Engineer: This site on a bacterial cupin domain-containing protein offers a strand whose backbone can take hydrogen bonds, with greasy and charged side chains mixed along it and in nearby loops. How does an 88-residue minibinder satisfy all that?

Target sequence: MVVEFRFAEKGAEGKLHHHPHIQSTYVKSGRFEFSVDGEKTIVKAGDSFVIPSNVVHGCVCLEPGELIDSFTPRRDDFLV

Starting binder: LPKFKSIDELAEFIKKDLQEAAKEEGIDLTVKIERDGDNVILYFQDKDGKNRLTIIIDKDGEQHVVVEDFSAEFMNMLHDSPFLKGVA

Analyst: Every structure and binding effect here is computed, and none is measured. Initially, the binder's fourth strand pairs with the backbone of target Val2, Glu4 and Arg6. Its N-terminal region meets the target loop around Phe78, and its C-terminal tail reaches target Phe5 and His17.

Engineer: What happens with the binder mutations Val66His and Phe70Tyr?

Analyst: This candidate comes out behind in the prediction. On the strand, residue 66 trades target Arg6 for Glu4. Loop residue Tyr70 keeps target Phe5 and Phe7 and hydrogen-bonds to the Arg6 and Glu13 backbone, but binder Glu68 loses target Arg6. The new bonds evidently do not compensate, and the starting design stays.

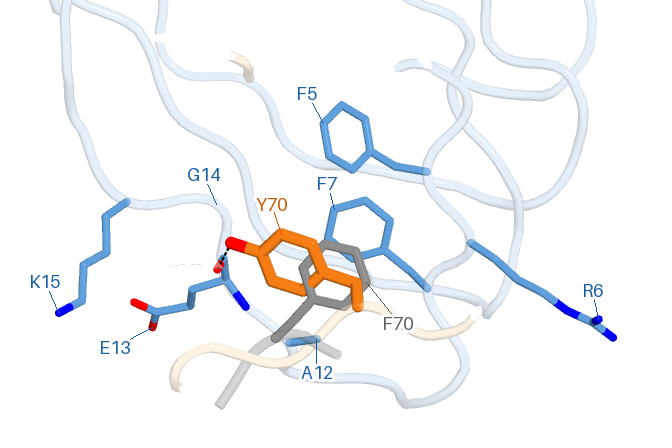
Phe70Tyr near target Phe5, Phe7 and Glu13, with the old side chain gray, the new one orange and target residues blue. In every panel, a dashed line is a polar contact in that particular model; the text goes by what most predictions agree on, which may be fewer bonds.

Engineer: And Lys3Arg with Val67Tyr?

Analyst: Predicted binding is reduced. Near the N-terminus, Arg3 exchanges target Asp77 for Val80. Tyr67 adds target Val3 to its Phe5 contact, but further along the strand, backbone bonds to target Met1 and Val2 disappear. The large ring may disturb the pairing.

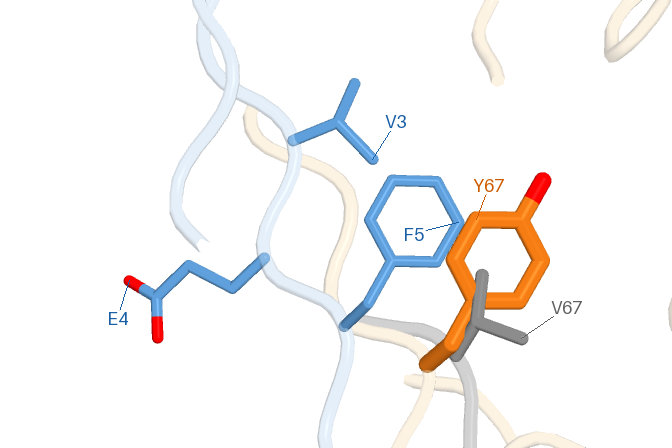
Val67Tyr beside target Val3, Glu4 and Phe5.

Engineer: What about Val67Ile and Ala88Val?

Analyst: The pair is expected to help and becomes the running best. Ile67 makes the same contacts as valine. At the tail, Val88 retains the backbone bond to target His17 and now reaches Phe5. Covering that ring is a plausible gain, though neither mutation is isolated.

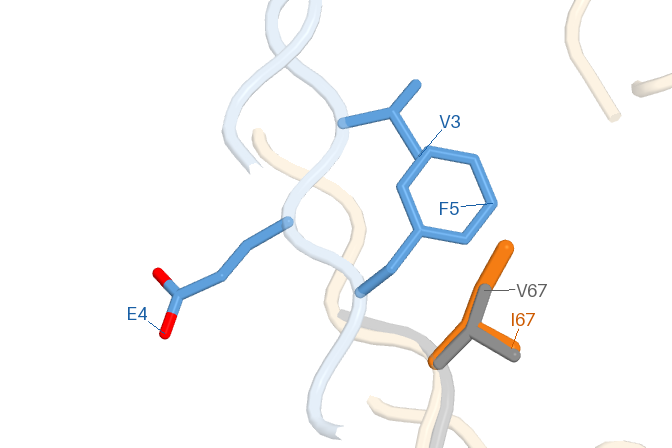
Val67Ile beside target Val3, Glu4 and Phe5.

Engineer: Suppose that design takes Phe70Gln and Gly86Asp.

Analyst: Predicted binding is essentially unchanged, so neither is kept. Gln70 gives up target Phe5, holds Phe7 and hydrogen-bonds to the Arg6 backbone, perhaps an even trade. Tail residue 86 only grazes target His19 either way.

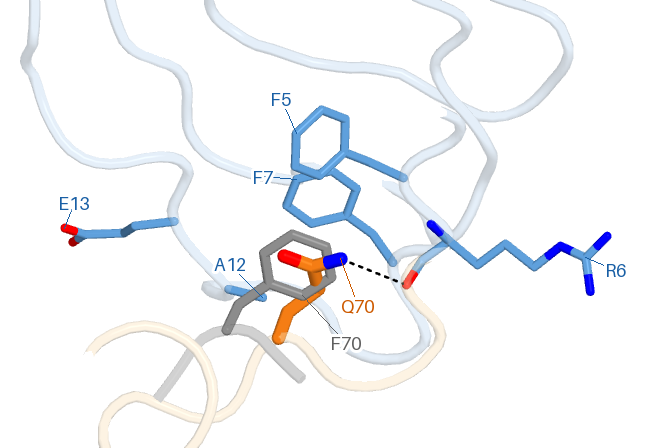
Phe70Gln near target Phe5, Arg6 and Phe7.

Engineer: And Phe70Gln with Ile67Val?

Analyst: That is predicted to be harmless, but the running best stands. Val67 preserves the strand bonds and the contact with target Phe5. Gln70 touches only target Phe7, so phenylalanine's broader reach seems dispensable here.

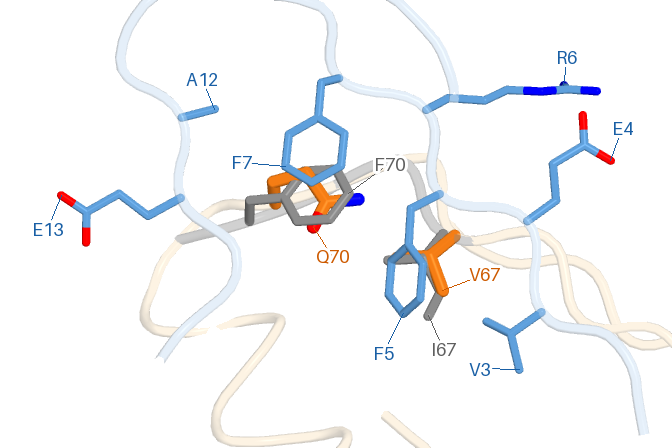
Ile67Val and Phe70Gln along target Val3 to Phe7.

Engineer: How do Asn76Asp and Val87Leu fare?

Analyst: They are expected to reduce affinity. In the second helix, Asp76 loses asparagine's hydrogen bond to target Lys15, despite the complementary charge. In the tail, Leu87 leaves target Val3 for Met1, Phe71 and Arg75, while binder Gln63 loses its backbone bond to target Val2. Either mutation could be responsible.

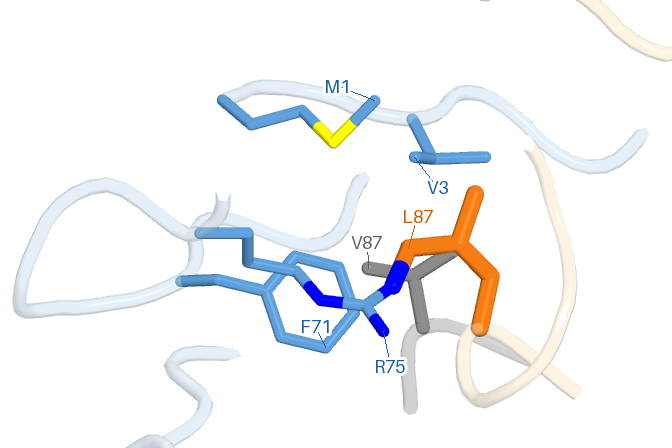
Val87Leu among target Met1, Val3, Phe71 and Arg75.

Engineer: What does Ile67Val do alongside Phe70Met?

Analyst: This candidate comes out ahead in the prediction and is the new running best. Val67 keeps isoleucine's contacts, while Met70 lets go of target Arg6 but lies against both Phe5 and Phe7. The earlier Ile67Val candidate differs only in having glutamine at 70, so methionine is favored over glutamine. Its flexible, nonpolar chain probably fits those rings well.

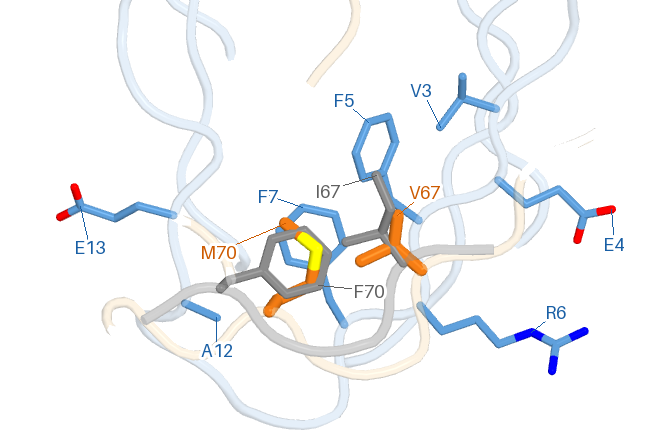
Phe70Met and Ile67Val along target Val3 to Phe7.

Engineer: Within the pairing strand, what of Gln63Phe and Val65Met?

Analyst: They are expected to hurt. Both keep their backbone bonds, with residue 63 still against target Met1 and residue 65 against Val3. Binder Phe83 loses target Met1, possibly through crowding, but the contacts explain little.

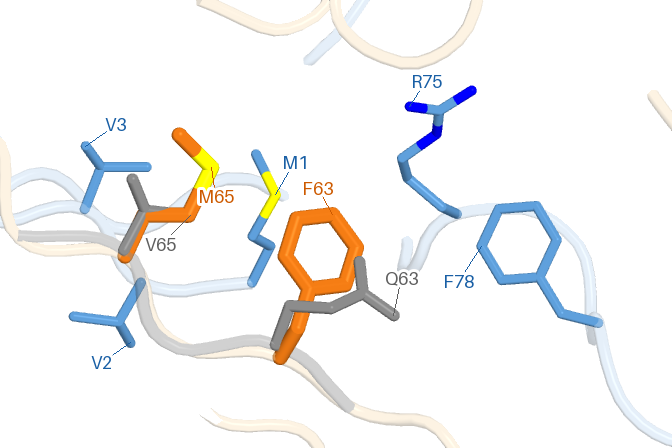
Val65Met and Gln63Phe near target Met1, Val2, Val3 and Phe78.

Engineer: And Leu1Met with Glu62Gln?

Analyst: The prediction is about level, and neither is carried forward. The binder's first residue still touches target Phe78. On the strand, Gln62 stays against target Arg74 but loses the salt bridge and the bond to the target's Met1 backbone. That suggests the charge is not essential.

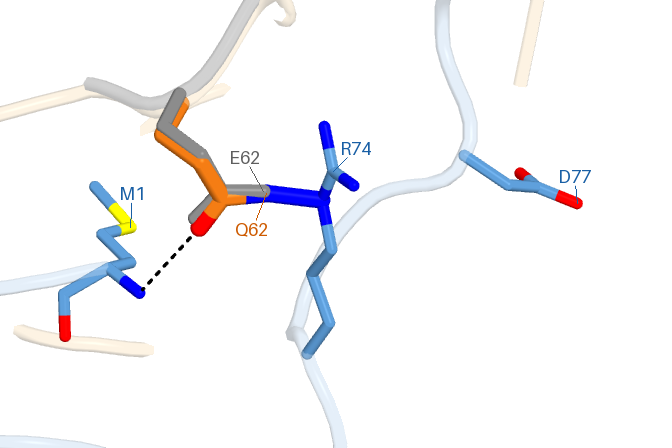
Glu62Gln near target Met1, Arg74 and Asp77.

Engineer: What about His64Met and Val65Ser?

Analyst: These strand mutations are predicted to be harmful. Met64 cannot replace histidine's hydrogen bond to target Glu4 and scarcely reaches Val2. Ser65 keeps its backbone bonds and target Val3, but serine offers less nonpolar surface and favors strands less than valine. Both may contribute.

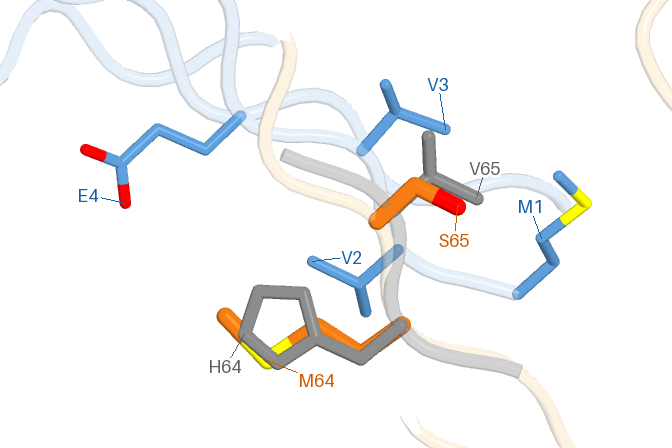
Val65Ser and His64Met opposite target Met1 to Glu4.

Engineer: How about Glu62Ile with Gln63Trp?

Analyst: Predicted binding is greatly reduced. Ile62 loses target Arg74 and the bond to Met1, while Trp63 keeps its backbone bond to target Val2 but slips off Met1. Binder Asp58 and Asp60 take up target Arg74 instead. Since Gln62 was tolerated without a salt bridge, bulk or lost polarity is the likelier problem.

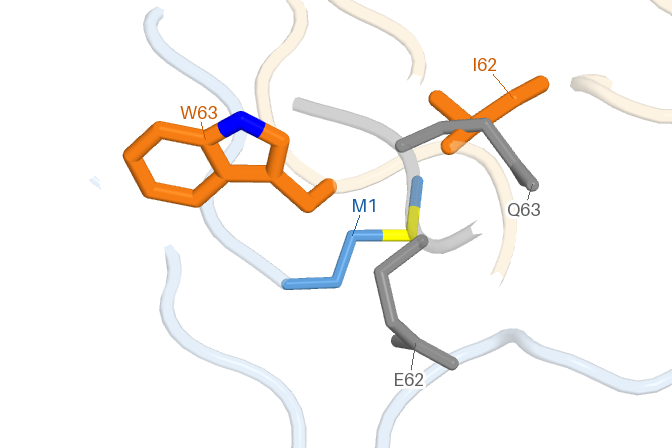
Glu62Ile and Gln63Trp near target Met1, with the old binder laid onto the new pose.

Engineer: What do Lys3Trp and Gly86Asp give?

Analyst: They are expected to enhance affinity, and both join the running best. Where lysine touched target Phe78 and Val80, Trp3 rests on Leu79. Binder Phe4 moves its backbone bonding to target Leu79, and Ile7 and Leu10 in the first helix meet target Val80. Asp86 remains at the fringe of target His19, so the rearranged hydrophobic contact is the likelier cause, though tryptophan is not isolated.

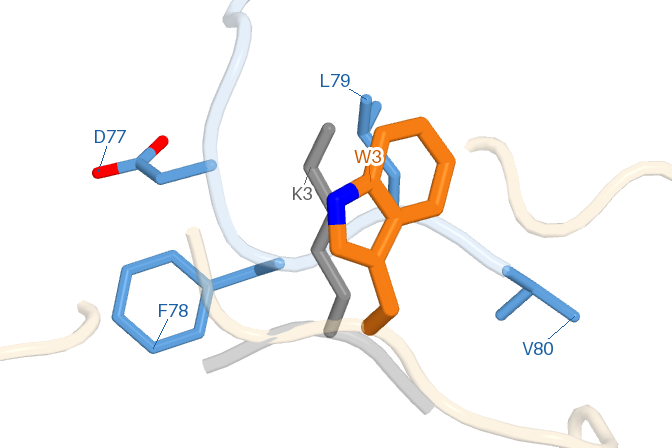
Lys3Trp beside target Asp77, Phe78, Leu79 and Val80.

Engineer: Then Trp3Lys with Met70Gln?

Analyst: That candidate falls behind in the prediction. Lys3 sits by target Asp77 and Phe78, and the first helix loses target Val80. Gln70 also drops target Phe5. Both nonpolar contacts may matter.

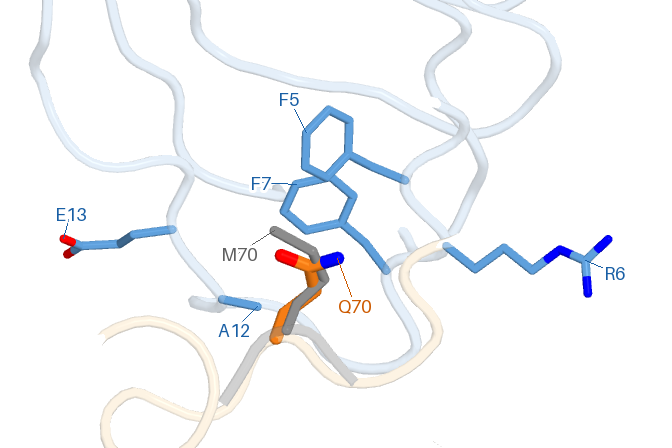
Met70Gln near target Phe5, Arg6 and Phe7.

Engineer: And Val65Met with His79Tyr?

Analyst: The pair is expected to hurt badly. Met65 adds target Met1 to Val3. In the second helix, histidine only brushed target His17, whereas Tyr79 leans on and hydrogen-bonds to target Lys15. Yet binder Phe83 loses target Met1, as in every candidate that replaces Val65, hinting that valine helps organize this corner.

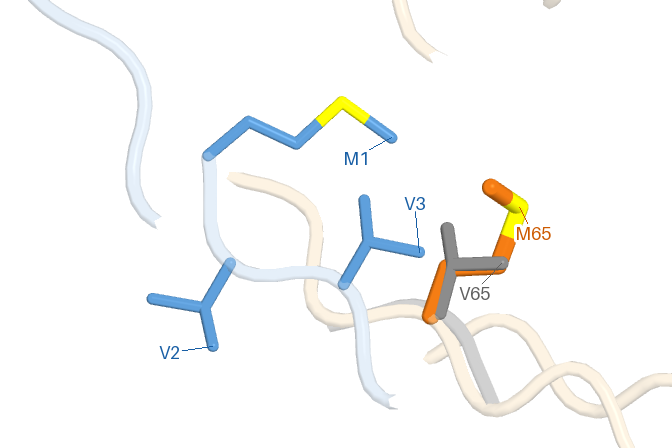
Val65Met beside target Met1, Val2 and Val3.

Engineer: What about Met70Gln with Pro82Glu?

Analyst: Predicted binding is reduced. Gln70 bonds to the target's Arg6 backbone but again loses Phe5. Loop residue 82 hardly meets target Arg75 or Phe78 in either form, so glutamate gains no salt bridge, and removing proline may loosen the loop.

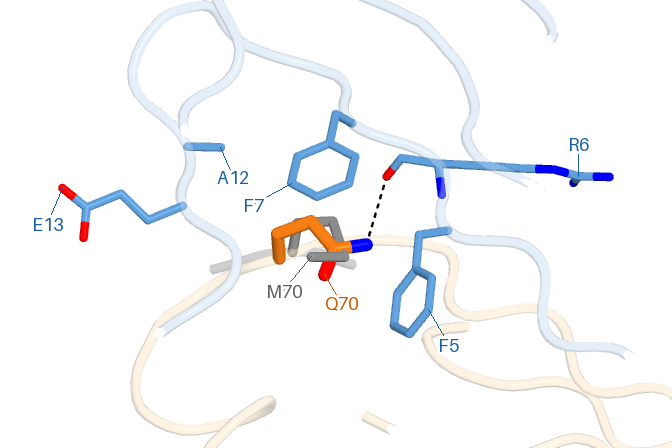
Met70Gln beside target Phe5, Arg6 and Phe7.

Engineer: How do Pro2Val and Phe13Val compare?

Analyst: They come out behind in the prediction. The binder's Val2 forms backbone bonds with target Asp76 and Leu79, where proline made little contact. But in the first helix, Val13 largely loses phenylalanine's contact with target Phe78, which may outweigh them.

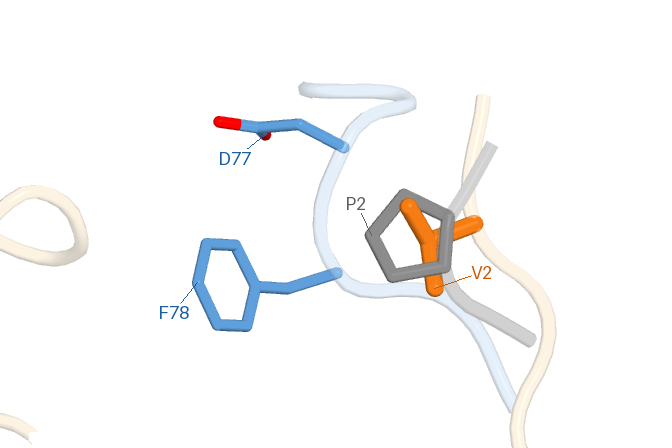
Pro2Val near target Asp77 and Phe78.

Engineer: And Val87Ile with Val88Tyr in the tail?

Analyst: They are predicted to be very harmful. Ile87 keeps target Val3 but swaps Met1 and Phe71 for Phe5. Tyr88 extends beyond target Phe5 to Gly14, Lys15 and His57. Meanwhile, the binder's N-terminal region loses its bond to target Leu79 and its hold on Val80. A bulkier tail may shift the whole fit.

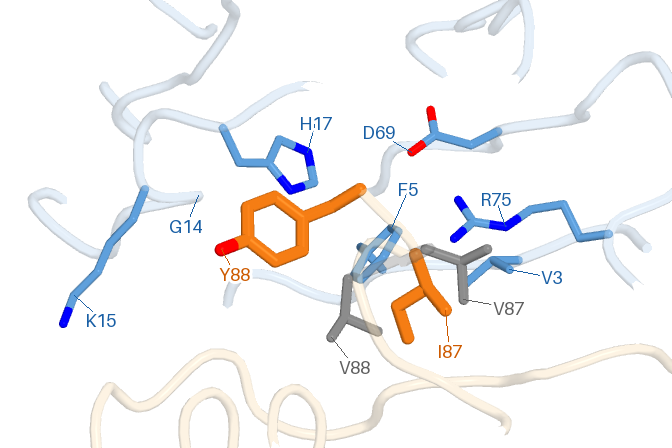
Val88Tyr and Val87Ile near target Val3, Phe5, Gly14, Lys15 and His17.

Engineer: What about Glu62Tyr and Leu84Ile?

Analyst: Predicted binding drops sharply. Tyr62 lies against target Arg74 without the salt bridge, and loop residue 84 loses its faint contact with target Met1. Those losses look small for the effect, but as with isoleucine, position 62 may tolerate a largely nonpolar side chain poorly.

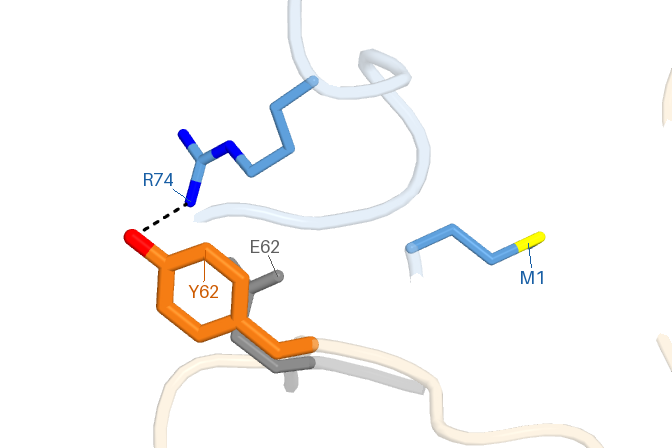
Glu62Tyr near target Met1 and Arg74.

Engineer: Which design is best overall?

Analyst: The one carrying Lys3Trp, Phe70Met, Gly86Asp and Ala88Val, with position 67 back at valine. It comes out far ahead of the start in the prediction, with a confidently modelled interface.

Final binder: LPWFKSIDELAEFIKKDLQEAAKEEGIDLTVKIERDGDNVILYFQDKDGKNRLTIIIDKDGEQHVVVEDMSAEFMNMLHDSPFLKDVV

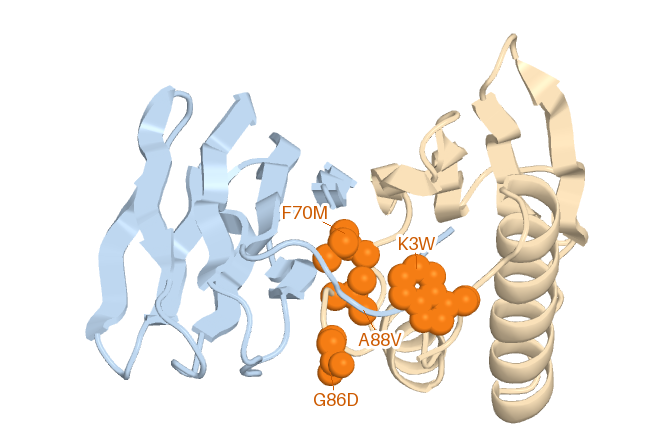
The final complex, with the target pale blue, the binder pale orange and side chains that differ from the start as orange spheres.

Engineer: So what does this target want from a binder?

Analyst: The predictions favor a strand paired with target Val2, Glu4 and Arg6, with compact, branched side chains on the binder: valine at 65 and valine or isoleucine at 67. Polar residues flank them, with glutamate or glutamine at 62 facing target Arg74, His64 bonding to target Glu4, and Glu68 meeting target Arg6.

They also favor nonpolar cover on either side. Binder Met70 lies over target Phe5 and Phe7, binder Val87 and Val88 meet target Val3, Phe71 and Phe5, and binder Phe83 touches target Met1 and Phe78. The binder's Trp3, Phe4, Ile7, Leu10 and Phe13 hold the target's Phe78 to Val80 stretch.

Since the mutations come in pairs, the cautions are tentative. The predictions disfavor large rings along the pairing strand or at the tail's tip, replacing Val65, and trading Met70 for glutamine. Extra contacts seem to be worth little when they unsettle the strand or that hydrophobic loop.